Designing a minibinder for Stage 0 sporulation protein A homolog

The target is Stage 0 sporulation protein A homolog, from the Terrabacteria group.

Target sequence: MSCIKVLIVDDVTETRANLKRLLQLEPDIKVIGEAANGEEAIRQAEDLRPDVVLMDINMPVMNGLRASEAITLAYPAISIIILSVQGEPEYLERARLAGARDFLTKPFTIDELVKAIRQAYNPEKKHEKSWTAASDYGFA

Starting binder: SLEDDREIIKAVEEYLKKKGLLFGDPKSQKIISKVLDIFEEGKGSKSPKEIKEEVIKLLKEELNQ

Folding the sequences together gives this model.
């Protein structure tokens, strides 16, 4: 069984290292890359073509959202999950418009994250595109 | 085993949430990092029970219990 290929984007080294170690406790998940900012995230997504990107957006929120938009536009098969301490409706709407497949507000458990990764990866739904993402781009 | 490690992590996360320590908080991240160190240091040499006991001891020390 092939593993779900994950790219982790987080500007805090310790947090990123912990996420990688936690995710690799799962037999079906492999972290294939890391990025510390949105610019690196775009480059790594292009180079590595992950199945799922974990985009941790802290202040400034706009760097992660812009990277999410760029990745979604260029590589629609990549599923983006936004991780944020900010649960305000404005950020949720911005994440949805950027094409994110899911949005997790901190705090969350590793189980919640793993479930989100597996849901975002679902091979059958990849072909259909997210209903939200399709409507965000004006597609019917 | 990785399954045993996952169960211990779930318990640690639930405990940290009860203490008001949020994922992303620097103190929580240090505790999680030390728990993961215990897993790696015990790999192939310690039973799940021994690892659990070390994690409990760590939590008591870090949270002043």
């Amino acid at each position: 069984m092939s593993c779900i290929k994950v790219l982790i984007v987080d500007d805090v080294t310790e947090t990123r290292a912990n996420l990688k170690r936690l995710l690799q406790l799962e037999p079906d998940i492999k972290v294939i890359g890391e990025a510390a900012n949105g610019e690196e995230a775009i480059r790594q997504a292009e180079d590595l073509r992950p199945d799922v990107v974990l985009m941790d957006i802290n202040m400034p929120v706009m760097n992660g959202l812009r990277a999410s938009e760029a990745i979604t536009l260029a590589y629609p098969a990549i599923s983006i999950i936004i991780l944020s301490v900010q649960g305000e409706p404005e950020y949720l709407e911005r994440a949805r418009l950027a094409g994110a497949r899911d949005f997790l507000t901190k705090p969350f458990t590793i189980d919640e994250l793993v479930k989100a990764i597996r849901q975002a990866y679902n091979p059958e739904k990849k072909h259909e595109k997210s209903w939200t993402a399709a409507s965000d781009y004006g597609f019917a | 085993s990785l399954e045993d490690d996952r169960e211990i992590i779930k318990a640690v996360e639930e405990y940290l949430k009860k203490k008001g320590l949020l994922f992303g908080d620097p103190k929580s991240q240090k505790i999680i990092s030390k728990v993961l160190d215990i897993f790696e240091e015990g790999k192939g040499s310690k039973s799940p029970k021994e690892i659990k006991e070390e994690v409990i001891k760590l939590l008591k020390e870090e949270l002043n219990q």

Nothing here is measured experimentally; all structures and binding effects are computational predictions.

1. The starting binder, our first reference, takes three replacements: glutamine 29 to leucine, aspartate 37 to tryptophan and glutamate 40 to glutamine. Gln29 touches target Thr15 and hydrogen-bonds to target Asn18, while both acids form salt bridges with target Arg21. Is this a gain, a loss or neutral for binding? Prediction: a large loss. No reliable bound structure emerges, possibly because so many polar partners are removed at once.

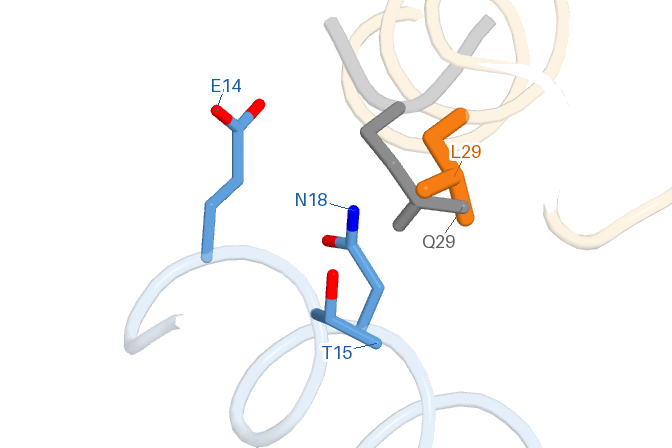
Glutamine 29 to leucine near target Glu14, Thr15 and Asn18, with the old side chain gray, the new one orange and target residues blue. Only one of the repeated predictions is pictured each time, with dashes for its possible hydrogen bonds; the text counts only contacts that most of the models share.

2. This mutant changes leucine 2 to arginine, glutamine 29 to glutamate and lysine 57 to glutamine. Leu2 grazes target Leu25, Gln29 meets target Thr15 and Asn18, and Lys57 has no lasting contact. What happens to the interaction? Prediction: it tightens, and this mutant becomes the reference. Glu29 keeps glutamine's contacts, Gln57 stays off the target, and Arg2 brushes target residues Gln24 through Pro27. Arginine near the target's acidic Glu26 may help, but its contribution is not isolated.

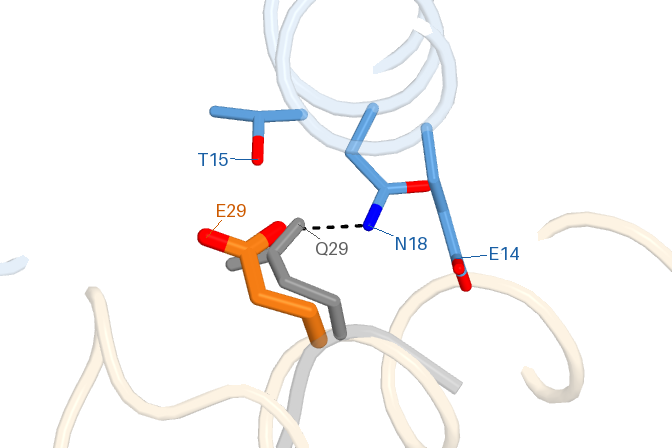
Glutamine 29 to glutamate, with target Glu14, Thr15 and Asn18.

3. In the binder's second helix, Ile32 rests against target Leu22, while Leu36 touches target Arg21 and Leu22 and hydrogen-bonds to that arginine through its own backbone. Would changing isoleucine 32 to methionine and leucine 36 to isoleucine cost grip? Prediction: yes, the grip loosens greatly. Both side chains keep their partners, but the backbone bond disappears and binder Asp5 and Arg6 leave target Leu25. Shape, as well as hydrophobicity, seems to matter here.

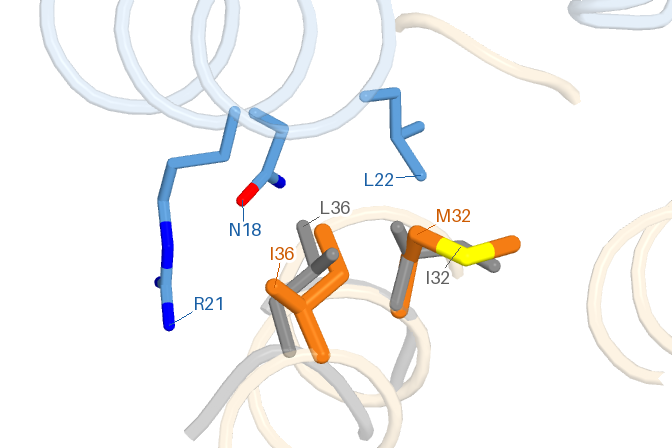
Leucine 36 to isoleucine and isoleucine 32 to methionine, with target Asn18, Arg21 and Leu22.

4. Binder Lys10, in the first helix, skims target Asp111, and binder Leu22, in the following loop, lies against target Pro107. Would lysine 10 to tryptophan with leucine 22 to arginine be worth keeping? Prediction: no, binding declines. Trp10 finds no steady partner, although binder Arg22 spans target Pro107, Phe108 and Thr109. Binder Arg6 lets go of target Leu25 and binder Glu13 nears the like-charged target Glu26, which may outweigh the wider loop contact.

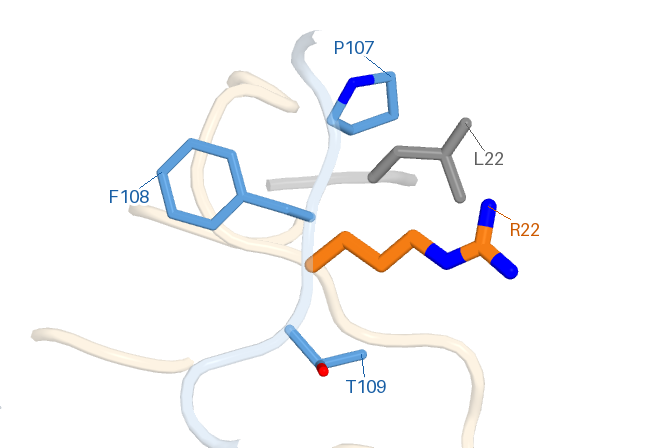
Binder leucine 22 to arginine, with target Pro107, Phe108 and Thr109.

5. Here the replacements are isoleucine 9 to tryptophan, lysine 10 to serine and lysine 30 to glutamate. Ile9 sits against target Leu22, while Lys10 and Lys30 just reach target Asp111 and Glu14, respectively. Gain, loss or neutral? Prediction: a loss. Trp9 covers target Leu22 and Leu25, Ser10 has no stable contact, and Glu30 grazes target Glu14. That meeting of acids may hurt, as may binder Arg6 leaving target Leu25, but no single replacement can be blamed.

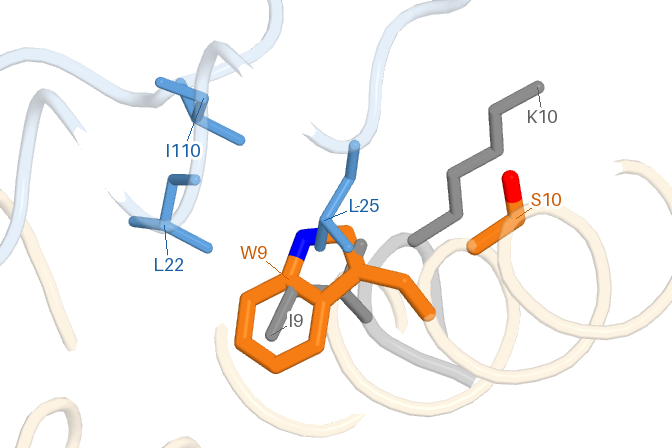
Isoleucine 9 to tryptophan and lysine 10 to serine near target Leu22, Leu25 and Ile110, with the old binder overlaid on the new pose.

6. Binder Leu36 nestles against target Arg21 and Leu22. What does changing leucine 36 to lysine do to the interaction? Prediction: it loosens sharply. The binder can no longer be placed with confidence. A positive charge probably fits poorly between a positive arginine and a nonpolar leucine.

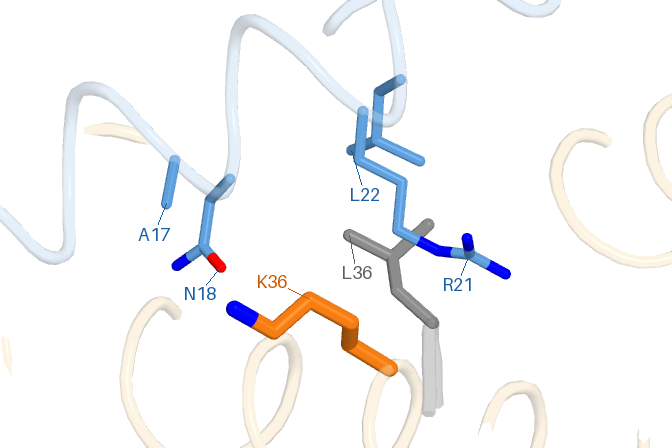
Leucine 36 to lysine, with target Ala17, Asn18, Arg21 and Leu22.

7. Changing leucine 36 to phenylalanine puts an aromatic ring at the same contact with target Arg21 and Leu22. Would the binder lose grip? Prediction: yes, its grip loosens. Phe36 touches both residues, but target Arg21 loses its hydrogen bond to the binder's backbone and its salt bridge with binder Asp37. New hydrogen bonds from binder Ser33 to target Glu14 and Asn18 apparently cannot compensate for a poorer fit.

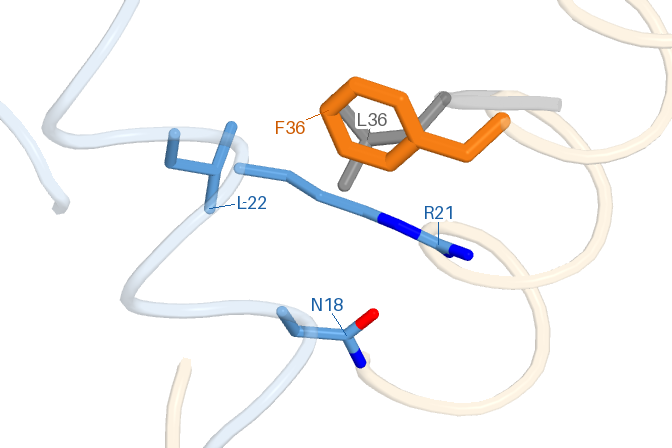
Leucine 36 to phenylalanine, with target Asn18, Arg21 and Leu22.

8. Binder Arg6, in the first helix, lies along target Leu25 and hydrogen-bonds to its backbone. Is arginine 6 to tryptophan worth adopting? Prediction: no, binding weakens. Trp6 rests on target Pro27 instead, and binder Glu13 loses its packing against target Thr109. The ring seems a poor substitute for arginine's flexible reach and hydrogen-bonding tip.

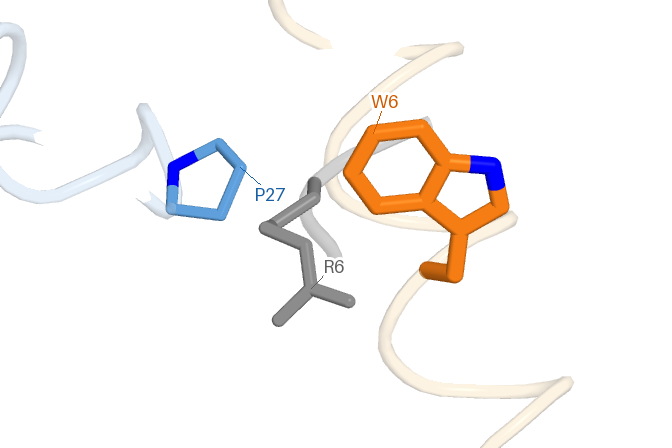
Arginine 6 to tryptophan near target Pro27, with the old binder overlaid on the new pose.

9. Asp25, in the binder's loop, has no lasting contact with the target. Is aspartate 25 to methionine a gain, a loss or neutral? Prediction: a gain, making this the new reference. Met25 settles against target Pro107, while binder Phe23 gains contact with target Ile110 and binder Arg2 with target Leu25. A flexible nonpolar chain probably covers the proline ring in a way a short, charged one cannot.

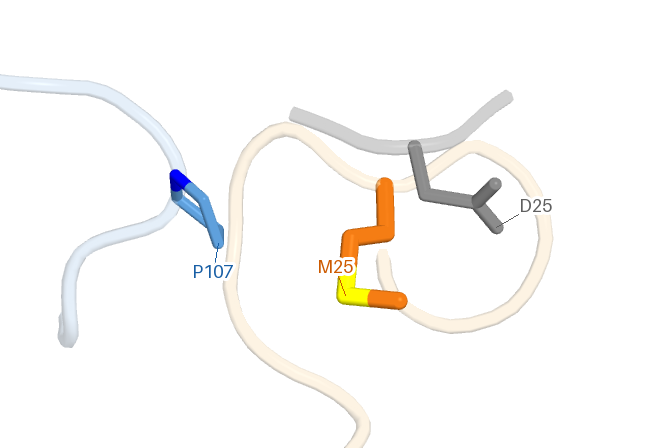
Aspartate 25 to methionine, with target Pro107.

10. Binder Arg2 now hydrogen-bonds to the backbone of target Gln24 and leans on target Leu25. How does arginine 2 to glutamate affect the interaction? Prediction: it loosens greatly. Glu2 holds no steady contact, and binder Arg6 no longer packs against target Glu26. Charged glutamate cannot donate a hydrogen bond to a backbone carbonyl, and the nearby target acid may repel it.

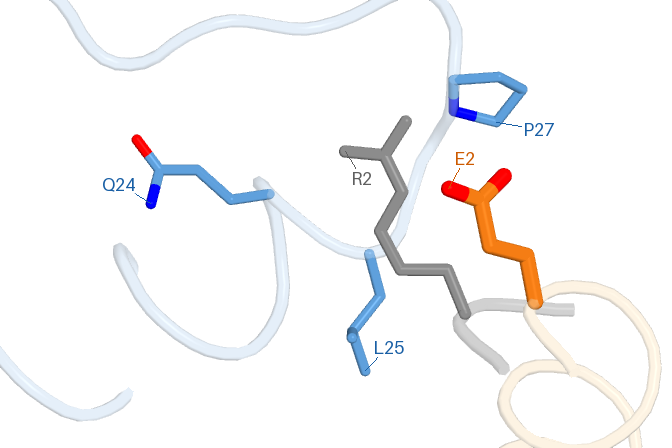
Arginine 2 to glutamate, with target Gln24, Leu25 and Pro27.

11. This mutant combines isoleucine 9 to methionine, leucine 22 to lysine and leucine 36 to phenylalanine. Ile9 touches target Leu22 and Leu25, binder Leu22 touches target Pro107, and Leu36 touches target Arg21 and Leu22. Would the grip suffer? Prediction: yes, severely. The binder shifts, Met9 retains only target Leu25, and binder Glu13 approaches target Glu26 and Asp111. Lys22 and Phe36 each touch more of the target, but displaced packing and repulsion between acids plausibly dominate.

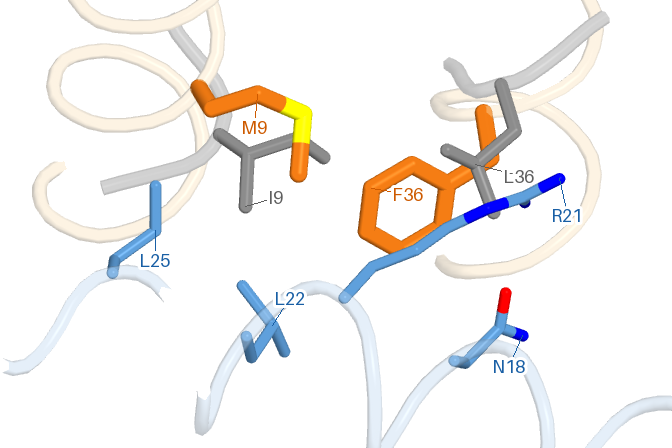
Leucine 36 to phenylalanine and isoleucine 9 to methionine near target Asn18, Arg21, Leu22 and Leu25, with the old binder overlaid on the new pose.

12. Changing arginine 2 to alanine shortens the side chain that engages target Gln24 and Leu25. Would it be worth keeping? Prediction: no, binding declines. Ala2 only grazes target Leu25, and the hydrogen bond is gone. The loss is milder than with glutamate, which fits the idea that alanine removes a useful contact without adding an unfavorable charge.

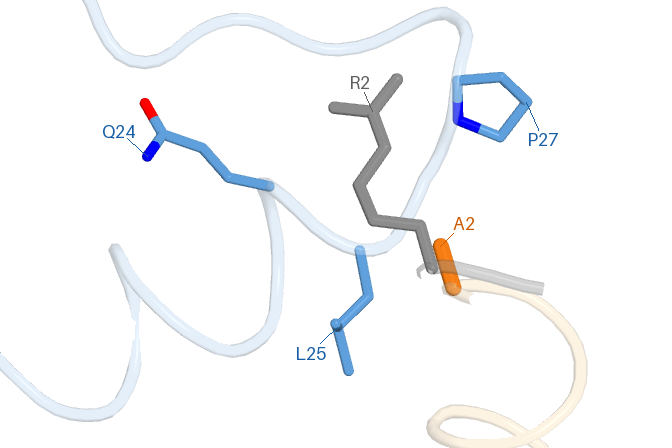
Arginine 2 to alanine, with target Gln24, Leu25 and Pro27.

13. Now arginine 2 to glutamine comes with isoleucine 9 to tryptophan. Arg2 contacts target Gln24 and Leu25, and Ile9 contacts target Leu22 and Leu25. Does the pair count as a gain, a loss or neutral? Prediction: a gain, and both replacements enter the reference. Gln2 hydrogen-bonds to the backbones of target Gln24 and Leu25, while Trp9 adds target Ile110 to both leucines. Either could help, although Trp9 also appears in the unfavorable mutant 5, so any benefit from it may depend on context.

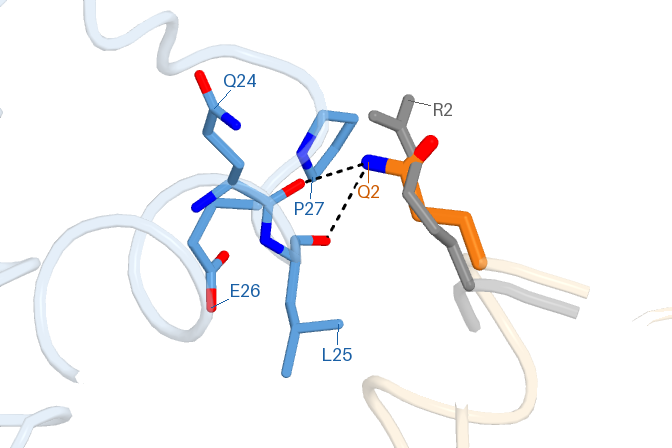
Arginine 2 to glutamine, with target Gln24, Leu25, Glu26 and Pro27.

14. In this reference, binder Leu36 still touches target Arg21 and Leu22 and keeps its backbone bond to the arginine. What does leucine 36 to phenylalanine do here? Prediction: it loosens the interaction. Phe36 also reaches target Leu25, but the backbone bond goes and binder Trp9 loses target Ile110. The larger ring may disturb neighboring packing.

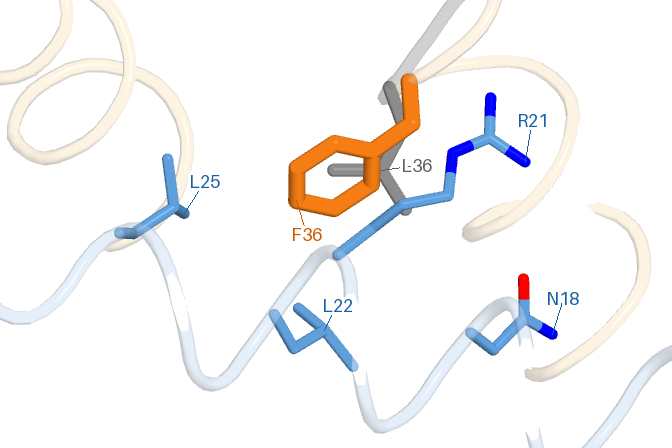
Leucine 36 to phenylalanine, with target Asn18, Arg21, Leu22 and Leu25.

15. Binder Asp5, in the first helix, only brushes target Leu25. Would changing aspartate 5 to asparagine cost grip? Prediction: yes, a great deal. Asn5 makes the same faint contact, so its own contacts do not explain the result. The effect may be indirect, since binder Gln2 loses both its packing and its hydrogen bond with target Leu25.

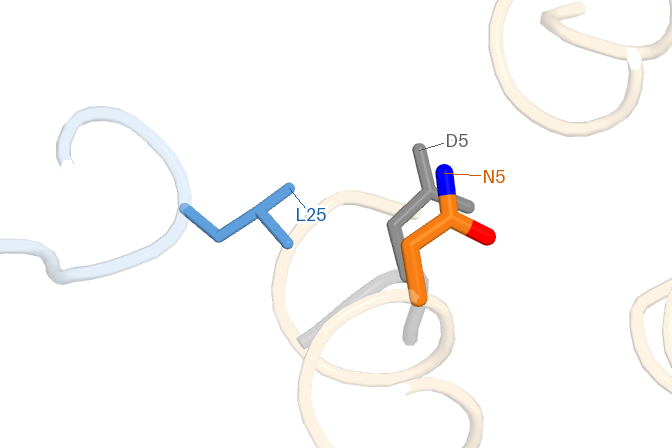
Aspartate 5 to asparagine, with target Leu25.

16. Binder Lys10 has no steady target partner in the current reference. Is lysine 10 to methionine worth keeping? Prediction: not especially; binding barely changes, and the reference stands. Met10 also stays clear of the target, which probably leaves its nonpolar chain little to contribute.

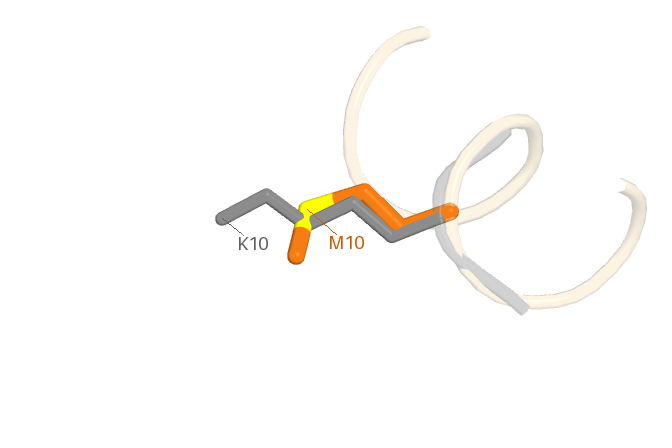
Lysine 10 to methionine, with no target residue close enough to draw.

17. Binder Ile32 and Leu36 share target Leu22, and Leu36 also engages target Arg21. Is isoleucine 32 to phenylalanine plus leucine 36 to phenylalanine a gain, a loss or neutral? Prediction: a large loss. Phe36 keeps leucine's contacts, including the backbone bond, and adds target Leu25, but Phe32 leaves target Leu22 and merely skims target Asn18. Binder Glu13 also loses a hydrogen bond to the backbone of target Asp111. Two rings a helical turn apart may crowd this patch.

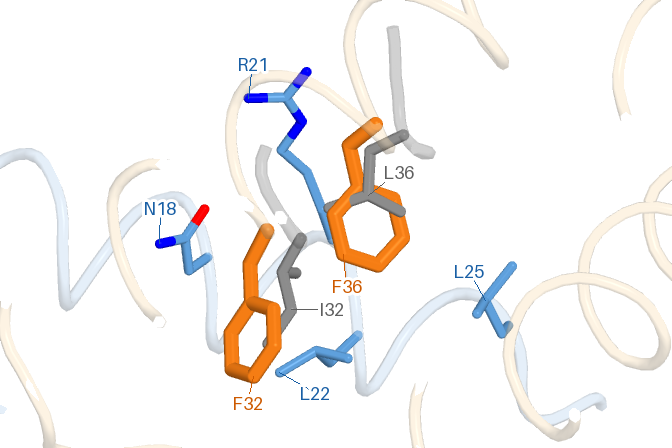
Leucine 36 and isoleucine 32 each to phenylalanine, with target Asn18, Arg21, Leu22 and Leu25.

18. The replacements are tryptophan 9 to isoleucine, lysine 17 to leucine and leucine 36 to phenylalanine. Trp9 spans target Leu22, Leu25 and Ile110, Lys17 grazes target Thr109, and Leu36 meets target Arg21 and Leu22. What becomes of the interaction? Prediction: it loosens greatly. Ile9 retains only target Leu22, while Leu17 reaches target Pro107 and Phe36 adds target Leu25 but lacks the backbone bond. The loss exceeds that from Phe36 alone, perhaps through reduced coverage at position 9, though Leu17 could contribute.

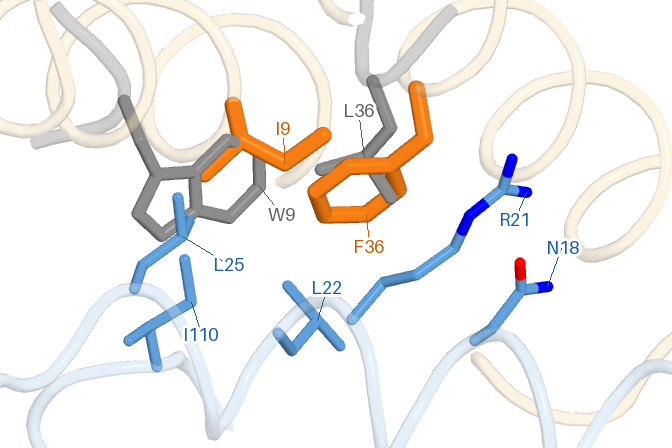
Leucine 36 to phenylalanine and tryptophan 9 to isoleucine, with target Asn18, Arg21, Leu22, Leu25 and Ile110.

19. Here glutamate 3 to alanine accompanies isoleucine 32 to phenylalanine and leucine 36 to phenylalanine. Glu3 has no lasting contact, Ile32 touches target Leu22, and Leu36 touches target Arg21 and Leu22. Would this mutant lose grip? Prediction: yes, its grip loosens. Ala3 stays off the target and both rings touch target Leu22, but binder Gln2 and Trp9 lose packing against target Leu25 and Ile110, respectively. Only Ala3 distinguishes this from mutant 17, and its contacts do not explain the milder loss.

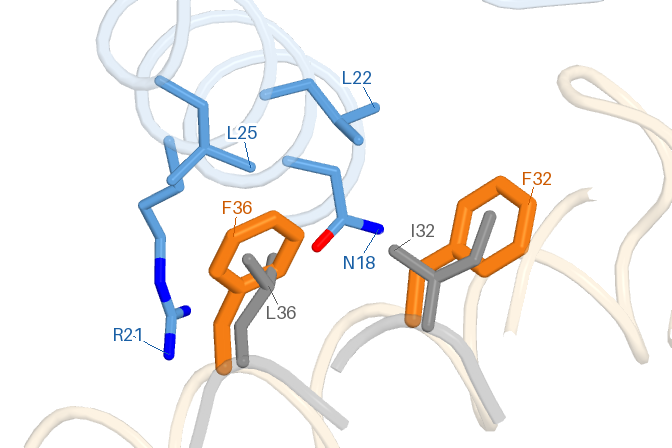
Leucine 36 and isoleucine 32 each to phenylalanine, beside target Asn18, Arg21, Leu22 and Leu25.

The best design is mutant 13, predicted to bind far better than the start. It carries Gln2, Trp9, Met25, Glu29 and Gln57, and its interface is modelled with confidence.

Final binder: SQEDDREIWKAVEEYLKKKGLLFGMPKSEKIISKVLDIFEEGKGSKSPKEIKEEVIQLLKEELNQ

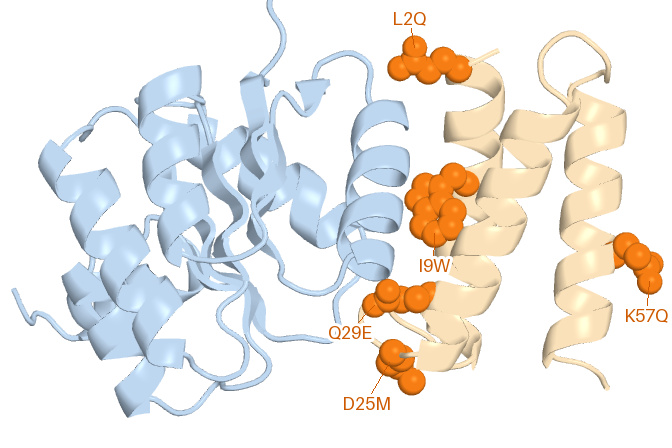
The final complex, with the target pale blue, the binder pale orange and side chains that differ from the start as orange spheres.

The predictions favor a binder that covers the target's nonpolar Leu22, Leu25 and Ile110, using Trp9, Phe23, Ile32 and Leu36. Leucine is preferred at position 36: lysine and phenylalanine each lower predicted binding alone, and isoleucine appears only in a losing pair. In the binder's loop, nonpolar Leu22 and Met25 suit target Pro107, with methionine the only gain traced to a single replacement.

Around this core, the predictions favor long hydrogen-bond donors, Gln2 and Arg6, facing target Gln24 through Pro27, and retaining Asp5. The modelled interface also uses binder acids: Glu13 at the backbone of target Ile110 and Asp111, Glu29 at target Thr15, and Asp37 at target Arg21. The predictions argue against an acid or a tiny side chain at position 2, tryptophan at 6, and paired rings at 32 and 36. Touching more of the target is not expected to help when established contacts are lost in exchange.